# Editing a nanobody against a bacterial baseplate protein

The target is a bacterial baseplate protein, possibly a single domain of it: MPEDEKPPVDEEPPEQLEDEQSEDEEPPENKEIATAVGEQSVKESILIILGTAKGERVMRPNFGCGLNELVFAPNDTTTAAMATEYVTTALQTWEPRIKLEEVNANPDSRESNLLNIDINYSIIATNTKRNLVYPFYLV

The starting nanobody, numbered sequentially along its chain, is: QVQLVESGGGLVQAGGSLRLSCAASGSSSFFNLMGWYRQAPGKQRELVAAITIGRKIKYADSVKGRFTLSRDNAKNTVYLQMNSLKPEDTAVYYCNVKDFEEYWGQGTQVTVSS

Here is the predicted structure of the unmutated complex.
């Protein structure tokens, strides 16, 4: 029985779909619901990693991201390159469920204090591609 | 949605002190940057001081040495201690929180009489 929800966020042919399984009793709705919950869990983890300064967590003092070191920097190409490096390092270190495909940081064309960090990643377990734009505000 | 509750403004004589506070509440765990801006009549809103969740602080040059910004991460509250107040500090002071979105308080009036 097909699941009641199939949310392909990006449509890439050939996209792998999960096979069957389980009904009768209905085995299975489970996989697509569980996948959606798992993908949301990954997104939330990414946001936590990027928003956490190193040293903030008592039990994991190295956890987090260096991005907060840039909050007072000018919004220029050097800062964008540093932001890209900090985000890449943090996600590769602390979010093992993804393969990080690309990170690009660009100053926003309308808000001079906004650096948009475009993050493209794949969820390894499902080979599902996702995109997240992280708005990083400077002062 | 994030809500900001500001307090502590008022009227004070030059040389006096005030302490502003701003408590942030809501569903976000990303109160990464908190701070205060101010706007005097006829002027642009300007930064007063901002503090990161890691407690790195930036002050406007005009307030360095007189104002002290601090935060209590358990309460998601930021405090601005304003000492040696001058008439030119007279303005509406706005709490500002930046995380995934930007939020502004409604403002609190600070008036420093000479």
């Amino acid at each position: 029985m097909p699941e009641d929800e199939k949310p392909p966020v990006d449509e890439e042919p050939p996209e792998q779909l999960e096979d069957e399984q389980s009904e009768d009793e209905e085995p299975p709705e489970n996989k697509e619901i569980a996948t959606a919950v798992g993908e949301q869990s990954v997104k939330e983890s990414i946001l936590i990693i990027l928003g956490t300064a190193k040293g903030e967590r008592v039990m994991r003092p190295n956890f987090g991201c260096g991005l907060n070191e840039l909050v007072f920097a000018p919004n220029d190409t050097t800062t964008a390159a540093m932001a890209t490096e900090y985000v890449t390092t943090a996600l590769q270190t602390w979010e093992p469920r993804i393969k990080l495909e690309e990170v690009n940081a660009n100053p926003d064309s309308r808000e001079s204090n906004l650096l948009n960090i475009d993050i493209n990643y794949s969820i390894i377990a499902t080979n599902t591609k996702r995109n997240l734009v992280y708005p990083f505000y400077l002062v | 949605q994030v809500q900001l509750v500001e307090s502590g403004g008022g009227l004070v004589q030059a040389g006096g002190s005030l302490r502003l506070s701003c408590a942030a509440s809501g569903s976000s765990s990303f109160f990464n940057l908190m701070g205060w801006y101010r706007q005097a009549p006829g002027k642009q809103r300007e930064l007063v001081a901002a503090i990161t969740i890691g407690r790195k602080i930036k002050y406007a040059d005009s307030v360095k040495g007189r104002f002290t910004l601090s935060r209590d991460n358990a309460k998601n509250t930021v405090y601005l201690q304003m000492n040696s107040l001058k008439p030119e500090d007279t303005a509406v002071y706005y709490c500002n929180v930046k995380d995934f979105e930007e939020y502004w308080g409604q403002g609190t009036q600070v008036t420093v009489s000479s």

All structures and binding outcomes described here are computed predictions rather than measurements.

## Mutant 1: N32I

N32I, in the binder's CDR1, ranks worse than the starting design. The edit trades a polar amide for a branched hydrocarbon of similar size. Neither version can be placed on the target with confidence, so there are no reliable contacts to explain the difference. The starting sequence remains the working design.

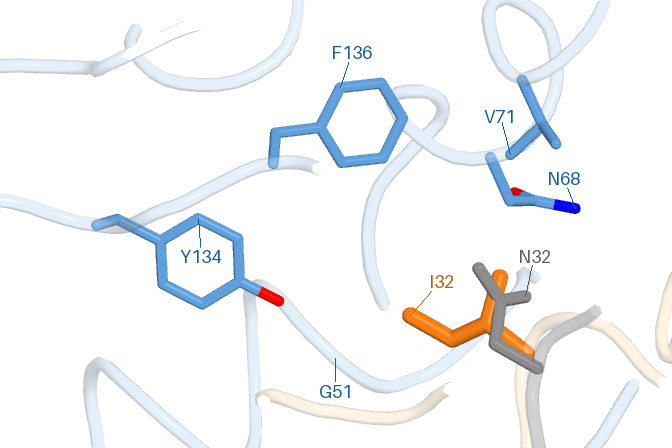
N32I is shown with the old side chain in gray, the new one in orange, and target residues G51, N68, V71, Y134 and F136 in blue. Here and below, any dashes link polar atoms that lie close in one sampled model; a bond that most other predictions lack is treated as absent in the text.

## Mutant 2: I53N

In CDR2, I53N is predicted to boost binding. With isoleucine here the binder has no dependable placement, whereas with asparagine it settles onto the target and N53 forms a hydrogen bond to the backbone of target G51. An isoleucine side chain cannot make such a bond. Because hydrogen bonds require a particular distance and direction, this one plausibly helps fix the binder's orientation. I53N enters the working design.

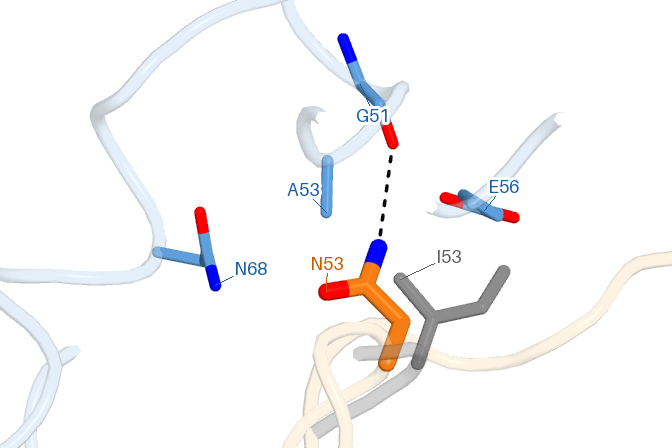
I53N is shown near target G51, A53, E56 and N68.

## Mutant 3: E102L

The CDR3 edit E102L underperforms the working design in silico. Binder E102 hydrogen-bonds to target N113 and lies against the ring of target Y137. With leucine, the placement of the whole binder becomes uncertain. Glutamate offers both a short hydrocarbon stem and a polar tip, and the result suggests that hydrocarbon alone is not enough at this spot. E102 stays.

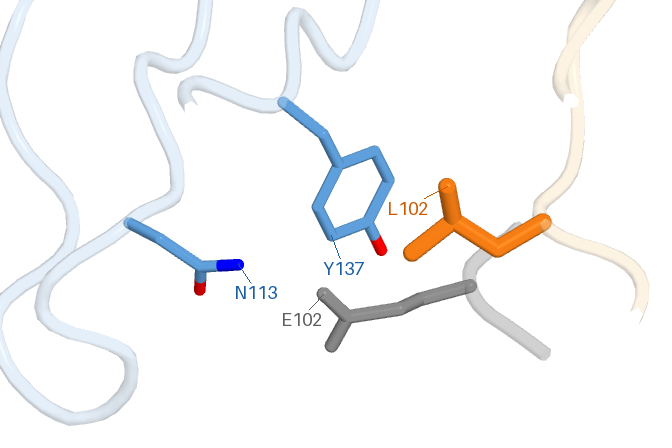
E102L is shown with target N113 and Y137.

## Mutant 4: F100Y

F100Y, also in CDR3, ranks about level with the working design. Binder F100 rests against L47 on a target helix and against Y134 and P135 on a target strand. Tyrosine keeps the L47 and Y134 contacts but loses P135, and the hydrogen bond from binder E102 to target N113 also disappears. The added hydroxyl seems to be tolerated without offering any advantage, and the edit is not kept.

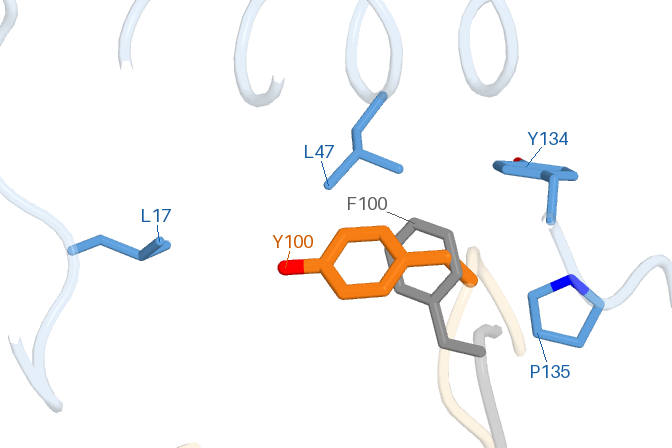
F100Y is shown among target L17, L47, Y134 and P135.

## Mutant 5: F30Y

Predicted binding is essentially unchanged by F30Y in CDR1. Binder F30 only grazes E56, on a target loop, and tyrosine makes fuller contact with it. Pressing a ring against a charged loop residue probably buries little hydrophobic surface, which may be why the closer fit brings no benefit. The working design keeps F30.

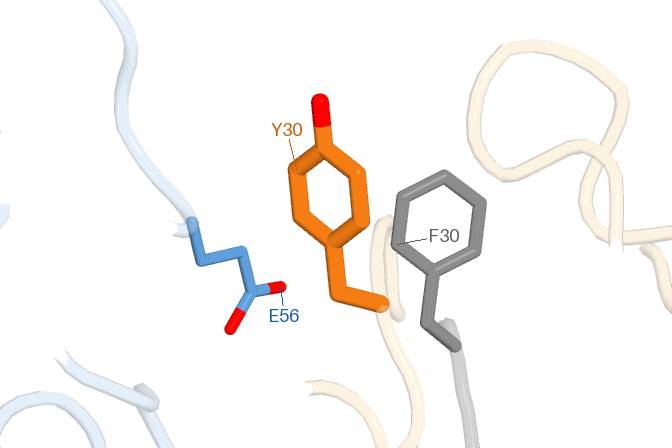
F30Y is shown beside target E56.

## Mutant 6: F30L

F30L performs about as well as the working design in silico. Leucine also sits more closely against target E56 than phenylalanine does. Elsewhere, binder A50 gains contact with target V139, while binder E102 loses its hydrogen bond to target N113. Since phenylalanine, tyrosine and leucine all fare alike, position 30 appears peripheral, with no special need for an aromatic ring. F30L is set aside.

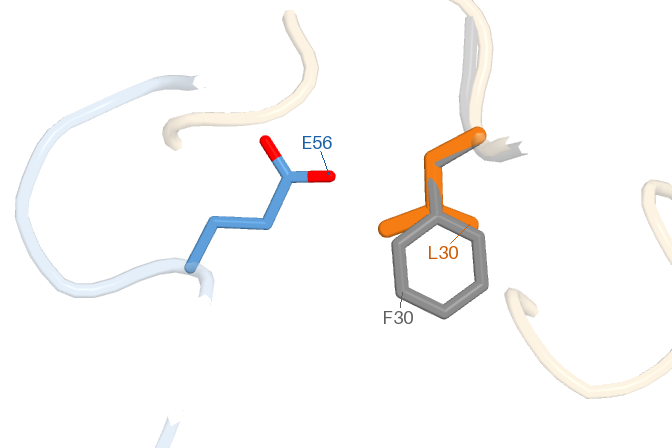
F30L is shown with target E56, with the old binder overlaid on the new pose.

## Mutant 7: D99P

In CDR3, D99P is predicted to diminish binding. Binder D99 makes only glancing contact with target P135 and Y137, yet the proline mutant has no reliable docked position. Those slight contacts hardly explain the loss. Proline restricts backbone angles and removes the backbone NH, so it may distort the loop that presents binder F100 and E102. D99 is retained.

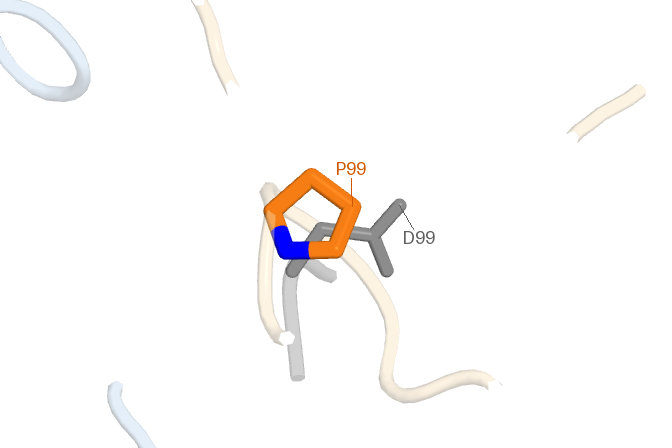
D99P is shown with no target residue close enough to be drawn.

## Mutant 8: L33Y

L33Y, in CDR1, ranks worse than the working design. Binder L33 nestles against target V71, F72 and V139, a hydrophobic patch well suited to leucine. With tyrosine, the prediction no longer settles on a trustworthy complex. A likely reason is that the longer, rigid ring and its hydroxyl cannot be accommodated in the space leucine fills. L33 stays.

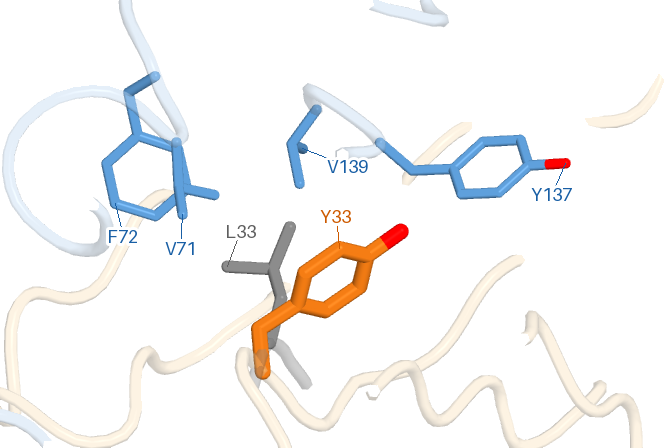
L33Y is shown with target V71, F72, Y137 and V139.

## Mutant 9: N32I

Made this time in the design carrying N53, N32I outperforms the working design in silico by a wide margin. Binder N32 only brushes target G51 and Y134, whereas I32 fits against G51, N68 and F136. Glycine has no side chain, so it likely leaves a hollow on the target helix that isoleucine can fill while also reaching the F136 ring.

The rest of the interface adjusts. Binder K58 gains a hydrogen bond to the backbone of target V139. Binder K56 loses its salt bridge to target E69, binder F100 loses contact with target P135, and binder E102 gives up its bond to target N113. The new packing apparently outweighs these losses, and N32I joins the working design.

This same edit ranks worse in mutant 1, which differs only at position 53. The inference is that I32 helps once N53 has established where the binder sits. An edit rejected in a poorly placed design can therefore be worth another look.

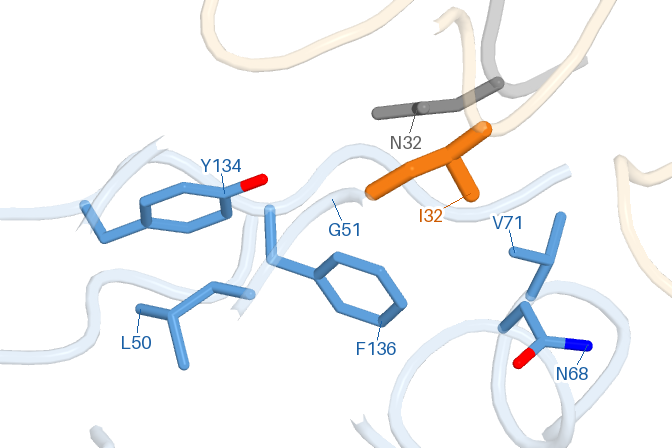
N32I is shown among target L50, G51, N68, V71, Y134 and F136.

## Mutant 10: F100Q

F100Q in CDR3 is predicted to boost binding. In the working design, binder F100 contacts target L47 and Y134. Glutamine lets go of L47 and lies along Y134 and P135. The gain comes even though binder K58 loses its hydrogen bond to target V139 and binder E102 moves near the like-charged target E111. The contacts do not fully account for the result, though a flexible side chain with a polar end may suit this strand better than a rigid ring. F100Q is carried forward.

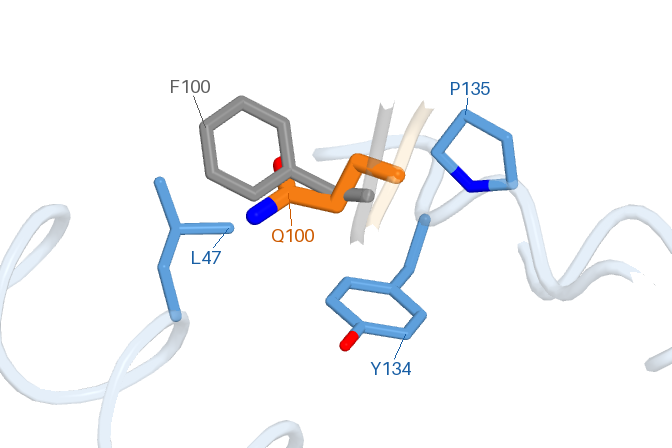
F100Q is shown with target L47, Y134 and P135.

## Mutant 11: S29Y

The CDR1 edit S29Y leaves the ranking much as it is. Neither serine nor tyrosine makes a consistent contact with the target from this position. A larger side chain presumably adds little when there is no surface within reach, and the working design keeps S29.

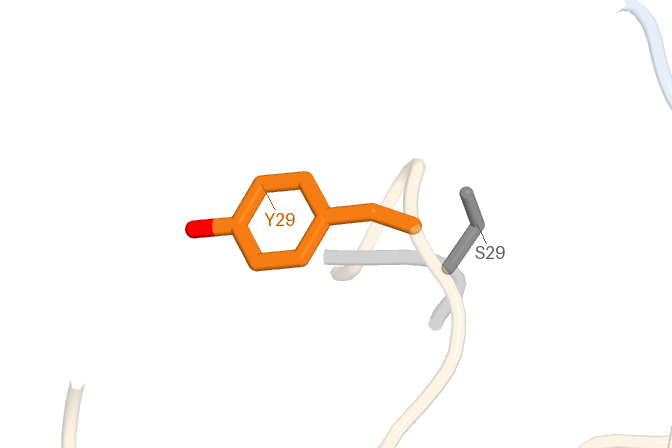
S29Y is shown with the old binder overlaid on the new pose and no target residue near enough to be drawn.

## Mutant 12: K98L

K98L, near the start of CDR3, ranks far worse than the working design. Both lysine and leucine lie against target Y137, so the local contact looks unchanged. The losses appear in CDR1, where binder I32 parts from target N68 and F136. Lysine is slender and flexible, while leucine branches closer to the backbone. That bulk may crowd the site and shift the binder enough to unseat I32. The edit is dropped.

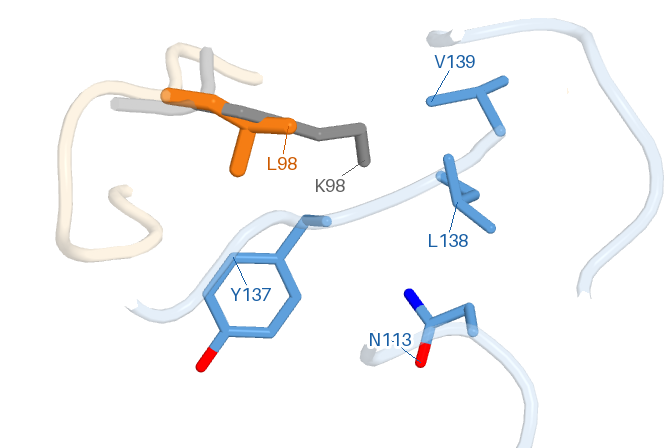
K98L is shown with target N113, Y137, L138 and V139.

## Mutant 13: Q100I

Q100I in CDR3 underperforms in silico. Isoleucine keeps glutamine's contacts with target Y134 and P135 and adds target L47, while binder E102 is no longer close to target E111. Both changes look favorable, so the contacts do not explain the outcome. Glutamine now ranks ahead of both phenylalanine and isoleucine, which suggests that its polarity or flexibility matters more than reaching L47. Q100 stays.

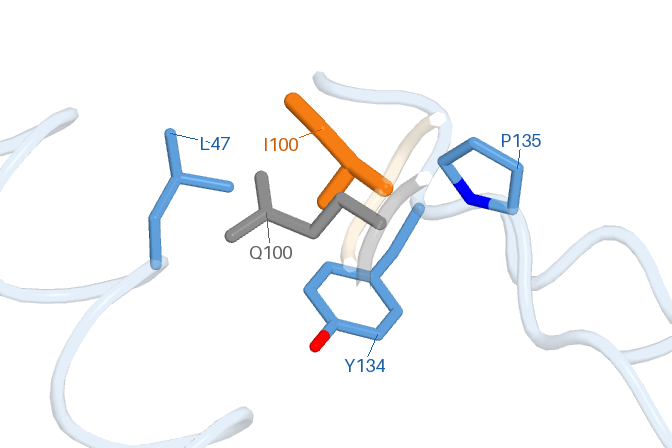
Q100I is shown with target L47, Y134 and P135.

## Mutant 14: E101R

Reversing a CDR3 charge with E101R has little effect on predicted binding. Glutamate and arginine each only skim target Y137. Indifference to the sign of the charge suggests that this side chain faces mostly solvent and has no important charged partner. The working design retains E101.

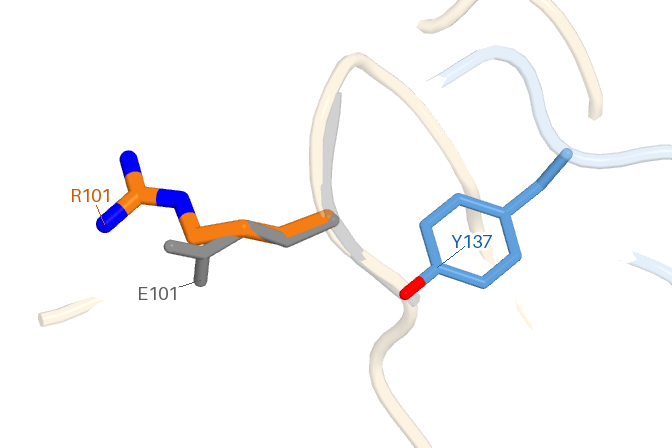
E101R is shown near target Y137.

## Mutant 15: K98A

K98A in CDR3 ranks better than the working design. Alanine still contacts target Y137 with just a methyl group, and although binder L33 loses contact with target F72, the I32 contacts survive. No new contact explains the gain. Taken with K98L, the result suggests a tight space where alanine fits easily, lysine can bend to fit, and leucine gets in the way. Removing lysine's charge may also help, but leucine shows that this is not sufficient. K98A enters the working design.

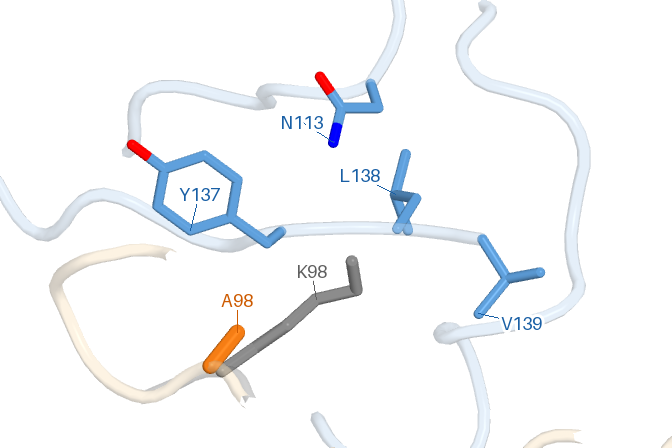
K98A is shown with target N113, Y137, L138 and V139.

## Mutant 16: T52L

In CDR2, T52L is predicted to diminish binding sharply. Binder T52 sits against target V71 and F72, and with leucine the binder can no longer be positioned with confidence. Although these partners are hydrophobic, there may be no room for a larger side chain. Losing threonine's hydroxyl could also alter the loop that holds the neighboring N53. T52 is kept.

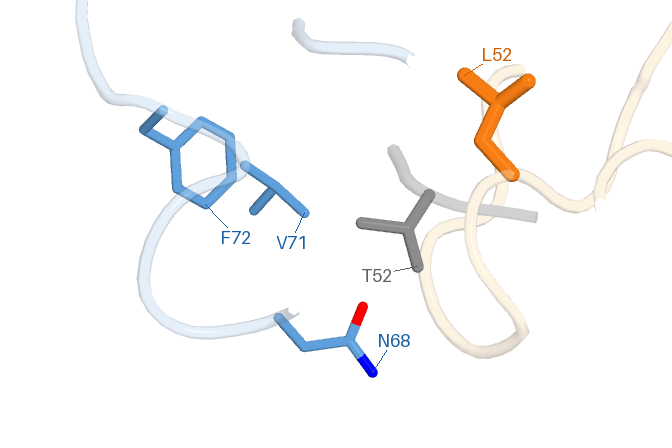
T52L is shown with target N68, V71 and F72.

## The final design

The best design overall is mutant 15, which carries N32I, I53N, K98A and F100Q. It ranks far better than the starting nanobody, and its interface is predicted with confidence.

Its sequence is: QVQLVESGGGLVQAGGSLRLSCAASGSSSFFILMGWYRQAPGKQRELVAAITNGRKIKYADSVKGRFTLSRDNAKNTVYLQMNSLKPEDTAVYYCNVADQEEYWGQGTQVTVSS

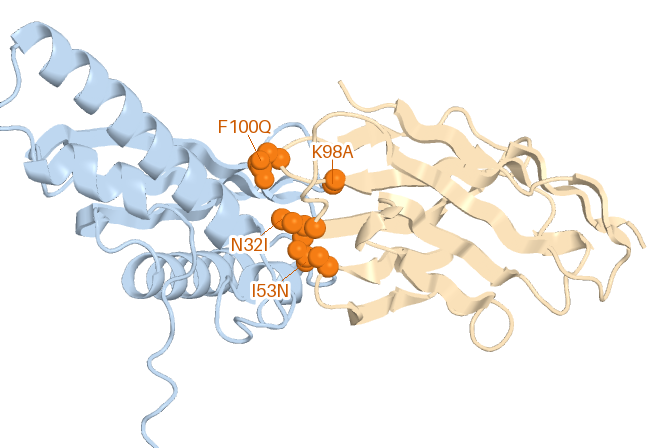
The final complex is shown with the target in pale blue, the binder in pale orange, and the side chains that differ from the start as orange spheres.

## What this target wants from a binder

The predictions favor a polar anchor paired with a compact hydrophobic side chain. In the final model, binder N53 hydrogen-bonds to the backbone of target G51 and to target E56. With that anchor present, binder I32 fits against target G51, N68 and F136 and supplies the one large predicted gain from a single edit.

At the hydrophobic patch of target V71, F72 and V139, the predictions favor modest side chains. Binder L33 and T52 both meet V71, and enlarging either is unfavorable. Binder A50, T52, K56 and K58 surround F72, while L33 and the binder's framework residue L47 cover V139. Binder positions 47, 50, 56 and 58 are untested, so their preferences remain open.

Along the target strand from Y134 to Y137, the predictions favor a small residue at binder position 98 and flexible polar residues at 100 and 102. A98 touches target Y137, and Q100 lies against target Y134 and P135, with a hydrogen bond to Y134 in the final model. E102 rests on Y137 and bonds to target N113 despite the nearby negative charge of target E111.

The choices predicted to be worth avoiding are tyrosine at binder position 33, leucine at 52, 98 or 102, proline at 99, and isoleucine at 53 or 100. The edits tried at 29, 30 and 101 make little difference. Overall, the predictions favor hydrophobic side chains where their shape fits, and polar ones where the target offers a hydrogen-bonding partner.